Target, a cupin type-2 domain-containing protein from Bacteroidota: MSSNSFLRLKEDILEKELVPGFNARLIHTDEVTIGHVQAQKGSVLPEHQHPHQQVTNVISGKLSMTVDGKTKICEAGDAVVIPGNTPHSAEALTDCYLIDVFHPVREDYK

Starting antibody Fv: VH: QVQLQESGPELVKPGASVKISCKASGYTFTEYGISWVKQSNGKSLEWIGIIYTYRGSTNYNQKFKGKATLTVDQASSTAYMQLNSLTSEDSAVYYCVRDGDPPFPGFYWGQGTTLTVSS VL: DIVLTQSPSSIYASLGERVTLTCKASQDIKKWVNWFQQKPGKSPKTLIYRANKLDDGVPSRFSGGGSGQDYSLTISSLEFEDIGIYYCLQDLYTPKTFGGGTRLEIK

Modelled complex:
Amino acid sequence: MSSNSFLRLKEDILEKELVPGFNARLIHTDEVTIGHVQAQKGSVLPEHQHPHQQVTNVISGKLSMTVDGKTKICEAGDAVVIPGNTPHSAEALTDCYLIDVFHPVREDYK
Amino acid sequence: QVQLQESGPELVKPGASVKISCKASGYTFTEYGISWVKQSNGKSLEWIGIIYTYRGSTNYNQKFKGKATLTVDQASSTAYMQLNSLTSEDSAVYYCVRDGDPPFPGFYWGQGTTLTVSS
Amino acid sequence: DIVLTQSPSSIYASLGERVTLTCKASQDIKKWVNWFQQKPGKSPKTLIYRANKLDDGVPSRFSGGGSGQDYSLTISSLEFEDIGIYYCLQDLYTPKTFGGGTRLEIK
Repeated sequence: MSSNSFLRLKEDILEKELVPGFNARLIHTDEVTIGHVQAQKGSVLPEHQHPHQQVTNVISGKLSMTVDGKTKICEAGDAVVIPGNTPHSAEALTDCYLIDVFHPVREDYK
Repeated sequence: QVQLQESGPELVKPGASVKISCKASGYTFTEYGISWVKQSNGKSLEWIGIIYTYRGSTNYNQKFKGKATLTVDQASSTAYMQLNSLTSEDSAVYYCVRDGDPPFPGFYWGQGTTLTVSS
Repeated sequence: DIVLTQSPSSIYASLGERVTLTCKASQDIKKWVNWFQQKPGKSPKTLIYRANKLDDGVPSRFSGGGSGQDYSLTISSLEFEDIGIYYCLQDLYTPKTFGGGTRLEIK
């Protein structure tokens, strides 16, 4: 199996709906999953947890994030660190573009 | 095979407290939340709250705050719900439920614990 | 709290009949609706999640649909084993809330 080090997201990676209103192009390595996420204004990801630690980087838009009961509105240039098995939820207050980093790889997204 | 085994039926007097257990198996206990649900009169379902099993964080339906207390024991993979100051209105079947993890379903129900509060 | 109104309260239908149950939410729940079946004396069992996705092991005669505030569960051809109470649940907003249930009987 050859691996391609150079990816053109829109040409090489199909967009996948993770949940209603959150669509992602996913990059998987041996150790991490990186999601380029488009979130539609008004979309809500309900409170949940997963074993993967996560860093959500807000590239554009305004995202309300709740992590273990604490809520902050995140804007472009902000990042949110979510430890593994920590309850969190999100609401897109505008259309958002996010980069999510997960460790370990999110096999459930493949 | 995911299994949630609840403790057996309880018959208690008004004013007492009860603690219902929910032993989980077939998956990694700390990766999923455990919700509790009340079924009254064999039909009406009400969500009581959830406990997130790794950190012990809880989120309660406001209706059940003060009535129900959710805890976990990670070492035994067991969730608990304590119900306080029991009245006849607390007579119901109580379920523990492994809550879903988006994007997948994952609602797995225990067999239910019948609680009867009788004077 | 989000109110889920299920109708009808009871359905009496013949074997092989197409049956549709409805669940109306008091506000937009964005397809975050689940359907459960509870057979007599048993715990609820998941049928449908995210409005239209069939849970593992559920017969293909079951399907879900809808959007916004209006959701439905359809059984394409009723079988004897389908007798029970069917519930919808919204899990978008806290507290999670259930509909009142629809009892399905064979006439």

The site centred on the target's P46–P51 loop, flanked by V19, P20, V44 and L45 on one side and D68 and N85–P87 on the other, with D108 and Y109 in a nearby helix. The heavy chain (HC) and light chain (LC) are each numbered sequentially. All structures here were modelled, so read every effect on binding as a prediction.

## Candidate 1

Following HC T53S/R55K with LC L92F, the target was predicted to be bound far worse than by the parent, the best design so far. HC R55 had formed a salt bridge with target D68, and LC L92 had rested on target V44 and P46. Lysine keeps the charge but not arginine's flat guanidinium group, though with no reliable pose the cause stayed open.

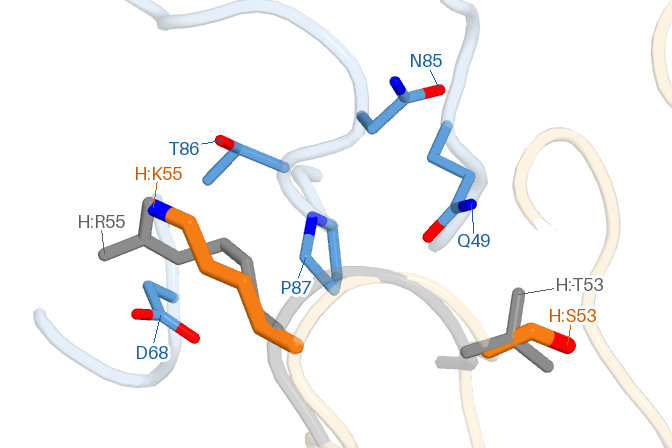
HC R55K and T53S near target Q49, D68 and N85–P87, with old side chains gray, new ones orange and the target blue. Only one of the repeated predictions is pictured each time, with dashes for its possible hydrogen bonds; the description keeps to bonds found in a majority of the models.

## Candidate 2

From what the model said, HC S57I likely left binding about the same. Serine's hydrogen bond to target D68 gave way to isoleucine packing against D68 and P87, apparently an even trade. The parent stayed.

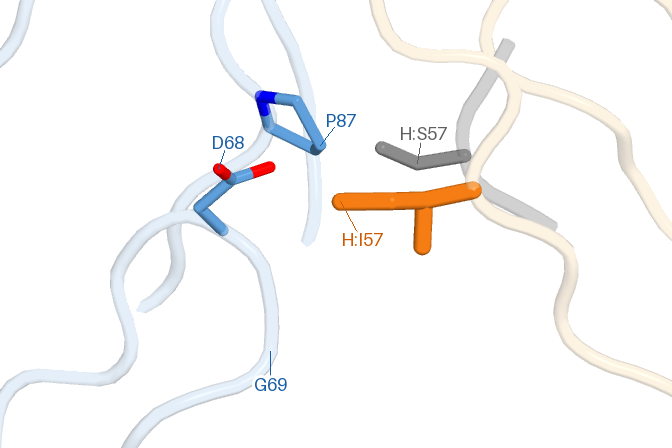
HC S57I with target D68, G69 and P87.

## Candidate 3

The HC G33R/P103Y, LC L92F variant showed far poorer predicted binding. HC G33 had grazed target Q49, and HC P103 had leaned on target Y109. All the replacements added bulk, so crowding was plausible, but the model could not place the complex with confidence.

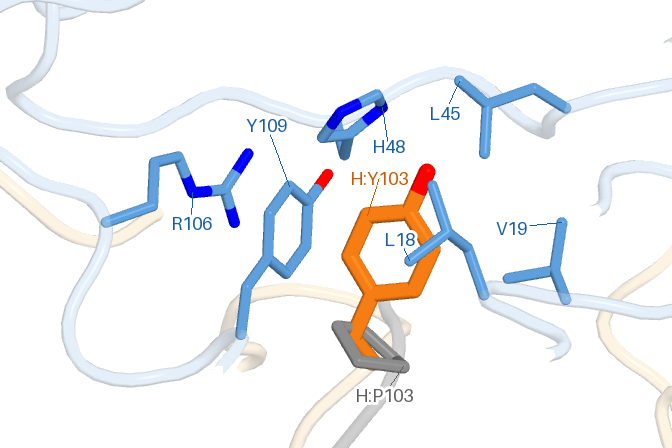
HC P103Y among target L18, V19, L45, H48, R106 and Y109.

## Candidate 4

After HC Y52N with LC K30R/D91N, binding was expected to fall far below the parent's. HC Y52 had hydrogen-bonded to target E47 and lain across E47, H48, Q49 and P87, a surface too broad for asparagine. That made it a likelier suspect than the peripheral LC positions, though no dependable pose emerged to check.

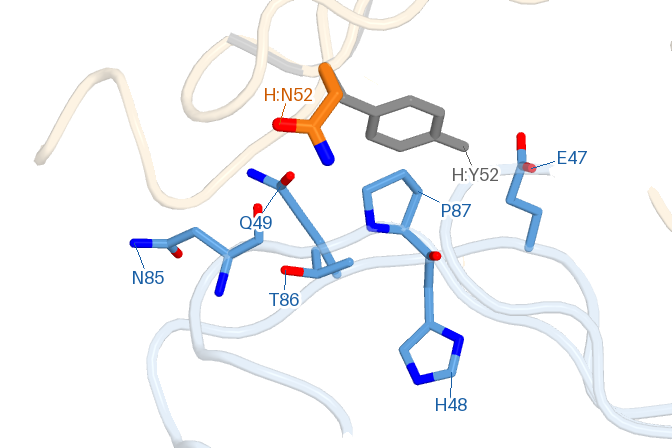
HC Y52N, laid onto the parent's pose, beside target E47–Q49 and N85–P87.

## Candidate 5

According to the model, HC G33W/D101N with LC R50K likely weakened binding greatly. Asparagine removed a negative charge near target D108, but tryptophan put a large ring beside target Q49, and lysine replaced an arginine resting on target P20. The pose was too uncertain to separate these effects.

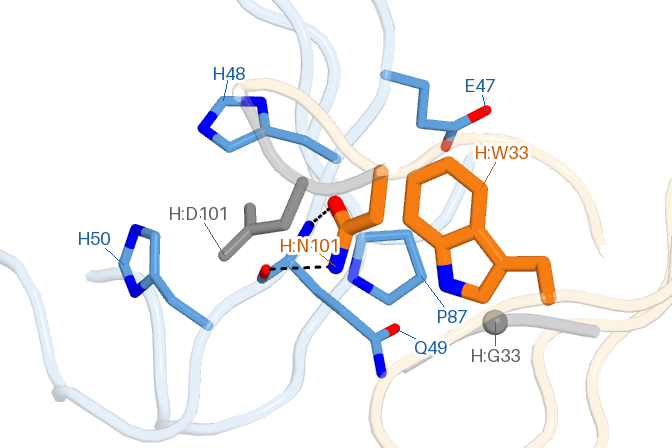
HC D101N and G33W near target E47–H50 and P87.

## Candidate 6

The HC I50M/Y52E variant showed much poorer computed binding, with no trustworthy pose. HC I50 had made no lasting target contact. Glutamate at HC 52 removed the ring and would have put an acid next to target E47, a plausible source of repulsion.

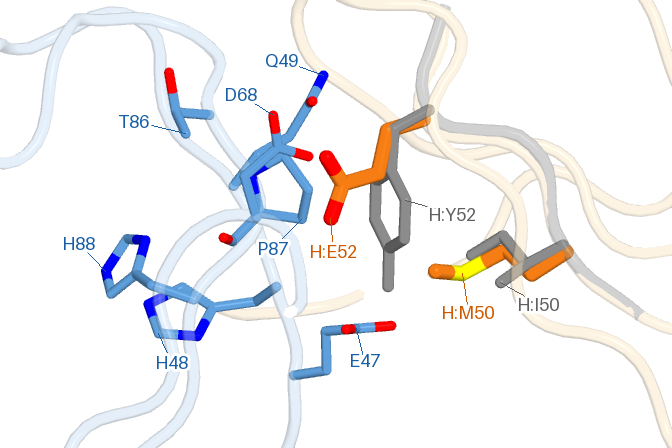
HC Y52E and I50M, laid onto the parent's pose, near target E47–Q49, D68 and T86–H88.

## Candidate 7

Following HC E31N/D101T, the target was predicted to be bound better, and this became the parent. HC N31 kept the backbone hydrogen bond to target Q49 and the packing on P51, and added a hydrogen bond to N85, as did the HC T30 backbone. HC T101 removed the like charge near target D108 and hydrogen-bonded to the Q49 backbone. Neutral polar groups seemed to suit this patch, though neither substitution was tested alone.

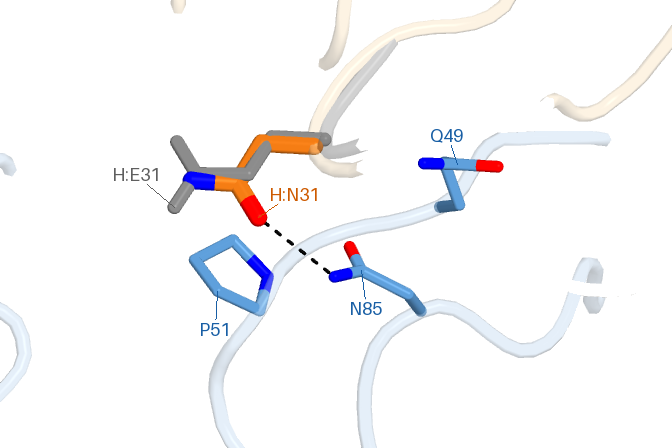
HC E31N with target Q49, P51 and N85.

## Candidate 8

The model indicated that HC T30S/Y32I with LC L92F likely diminished binding sharply. HC T30 had bonded through its backbone, which serine could also do, and HC Y32 had only brushed target Q49. Like the earlier candidates carrying LC L92F, this one gave no credible pose, hinting that the ring fitted badly against target V44 and P46.

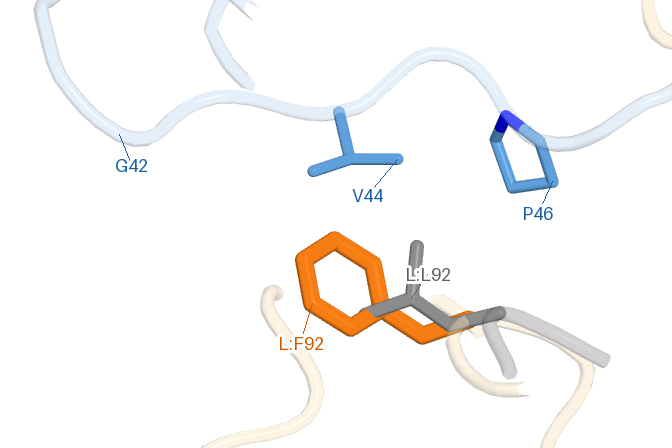
LC L92F with target G42, V44 and P46.

## Candidate 9

The HC F104K, LC D91G variant showed essentially unchanged predicted binding and was not kept. HC F104 had packed against target D108, but the lysine found no stable contact, despite its opposite charge. LC 91 stayed at the fringe of target P46. The phenyl ring looked dispensable.

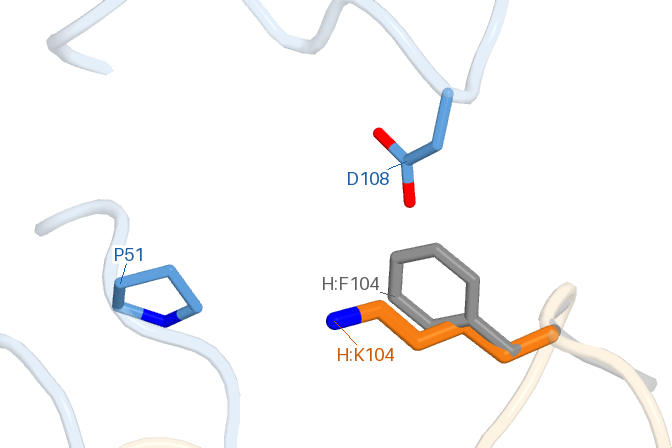
HC F104K with target P51 and D108.

## Candidate 10

With HC Y32L/R55I/N59I, the target was expected to be bound far worse than by the parent. HC I55 reached target P87 but gave up the D68 salt bridge, and HC I59 could not hydrogen-bond to target E47. HC Y52 and S57 also lost their bonds to those acids, while HC 32 stayed marginal. Leaving the carboxylates short of partners probably explained the drop.

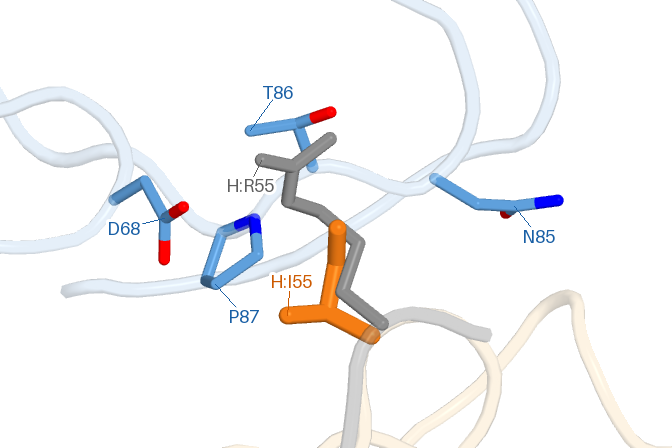
HC R55I with target D68 and N85–P87.

## Candidate 11

From what the model said, HC F104G likely enhanced binding, and it was carried forward. The contact with target D108 vanished, while LC R50 gained packing on target V19. Glycine may have let the HC loop settle in a way that phenylalanine and lysine did not, but the contacts alone did not explain the gain.

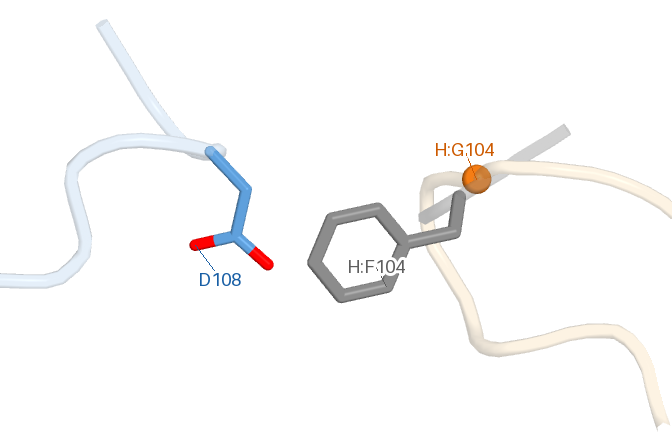
HC F104G with target D108.

## Candidate 12

The HC N31A/R55L/P102H variant showed poorer modelled binding. HC H102 kept proline's contacts with target L45 and H48, reached V19 and added hydrogen bonds to H48 and R106. However, HC A31 lost the bond to target N85, and HC L55 lost the D68 salt bridge. Those losses may have outweighed whatever histidine offered.

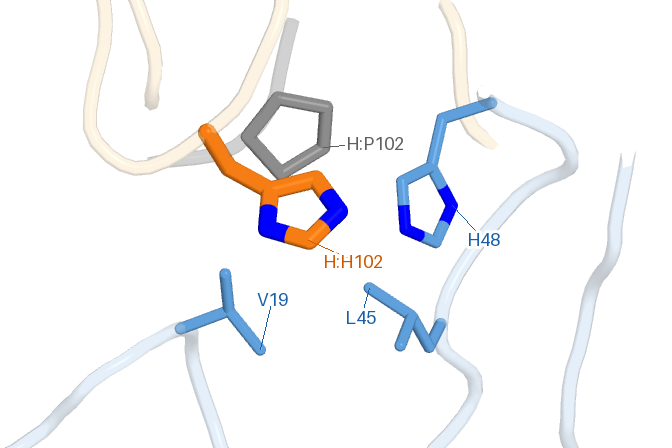
HC P102H with target V19, L45 and H48.

## Candidate 13

Following HC Y32R/G33L/Y52F, predicted binding was far weaker than the parent's. HC F52 kept the ring packing but lacked the hydroxyl that had bonded to target E47. HC R32 made little contact, while HC L33 pressed on target H48 and Q49. Bonds from HC N31 to target Q49 and HC S57 to target D68 disappeared, suggesting that the added bulk had shifted the loops.

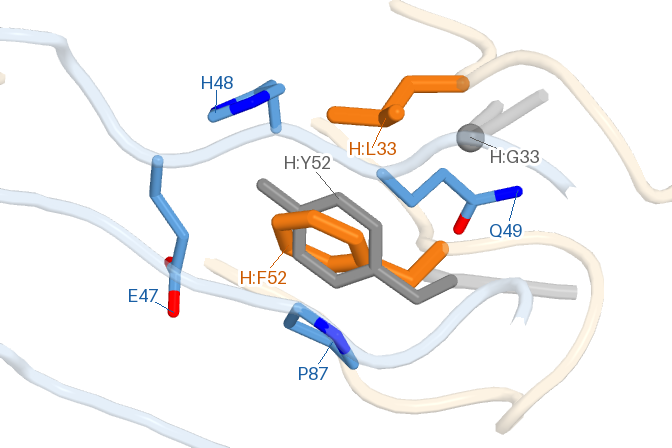
HC Y52F and G33L with target E47–Q49 and P87.

## Candidate 14

By the model's account, HC Y54G/N59L likely cut binding substantially. Glycine removed the ring lying on target N85, and the HC T30 and N31 hydrogen bonds to N85 went too, as though the tyrosine had supported them. HC L59 also gave up asparagine's bond to target E47.

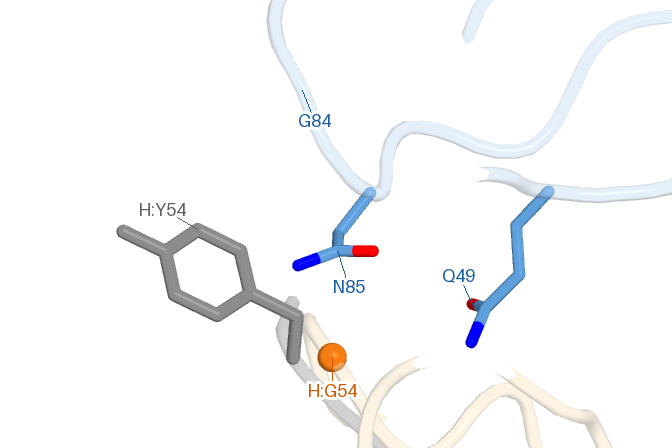
HC Y54G with target Q49, G84 and N85.

## Candidate 15

The HC G33A/P103V, LC T94Y variant showed better predicted binding and became the parent. LC T94 had made no steady contact, whereas tyrosine reached target E47, packing on it and donating a hydrogen bond. HC V103 kept the contact with target Y109 and added D108. HC A33 still only grazed target Q49, while the HC T53 backbone gained a bond to that residue. Any of these could have contributed.

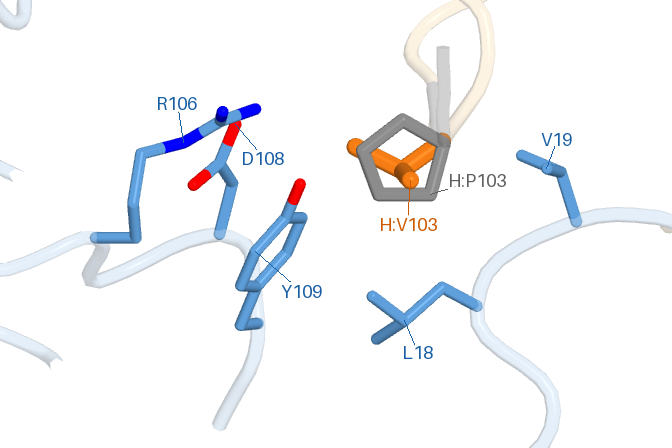
HC P103V with target L18, V19, R106, D108 and Y109.

## Candidate 16

After LC Y93L, the target was expected to be bound about as well as by the parent, which was retained. The tyrosine had only skimmed target V44 and the leucine made no consistent contact, so little seemed to depend on this side chain.

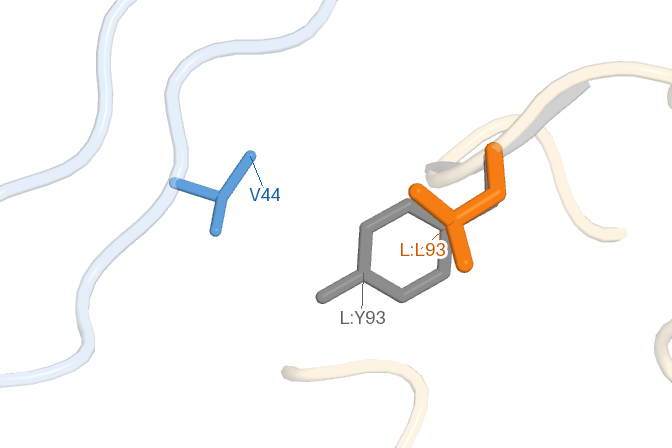
LC Y93L with target V44.

## Candidate 17

The model suggested that HC T30Y/A33T/P102L likely diminished binding. HC T33 packed against target Q49 and HC L102 extended to target P46. But HC Y30 lost the backbone bond to target N85, and the bonds from HC T53 to target Q49 and HC S57 to target D68 went as well. Extra packing seemed to come at the expense of the polar network.

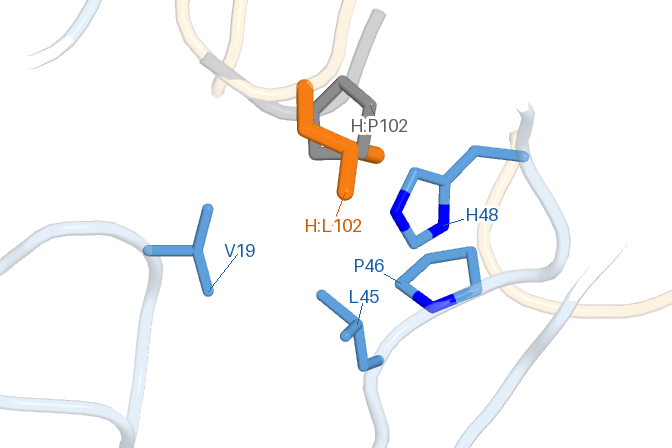
HC P102L with target V19, L45, P46 and H48.

## What the predictions favor

The best design was candidate 15, carrying HC E31N/G33A/D101T/P103V/F104G and LC T94Y. It had a confidently modelled interface and was predicted to bind far better than the start.

Final sequence: VH: QVQLQESGPELVKPGASVKISCKASGYTFTNYAISWVKQSNGKSLEWIGIIYTYRGSTNYNQKFKGKATLTVDQASSTAYMQLNSLTSEDSAVYYCVRDGTPVGPGFYWGQGTTLTVSS VL: DIVLTQSPSSIYASLGERVTLTCKASQDIKKWVNWFQQKPGKSPKTLIYRANKLDDGVPSRFSGGGSGQDYSLTISSLEFEDIGIYYCLQDLYYPKTFGGGTRLEIK

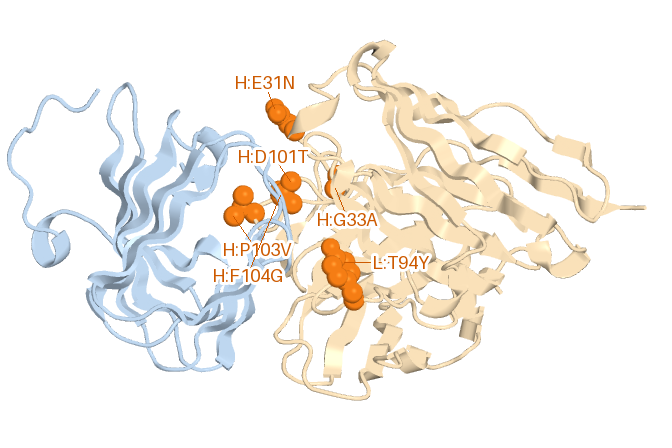
The final complex, target pale blue and binder pale orange, with side chains that differ from the start as orange spheres.

The predictions favored hydrogen-bond donors and a positive charge facing the target's acids: tyrosines at HC 52 and LC 94 for E47, and arginine at HC 55 for D68. Target Q49 and N85 were best served by the HC 30, 31 and 53 backbones, asparagine at HC 31 and the ring of HC Y54. Near target D108, the favored loop had neutral threonine at HC 101, valine at 103 and glycine at 104. Nonpolar packing came from HC P102 on target L45 and H48, LC L92 on target V44, and LC W32 across target V19, P20, L45 and P46.

The things to avoid were anything larger than alanine at HC 33, phenylalanine at LC 92, replacing HC Y52 or R55, and hydrophobic residues at HC 59. Each appeared only alongside other substitutions, so these warnings remain inferences. HC 57 and LC 93 each tolerated an aliphatic replacement, with no predicted gain.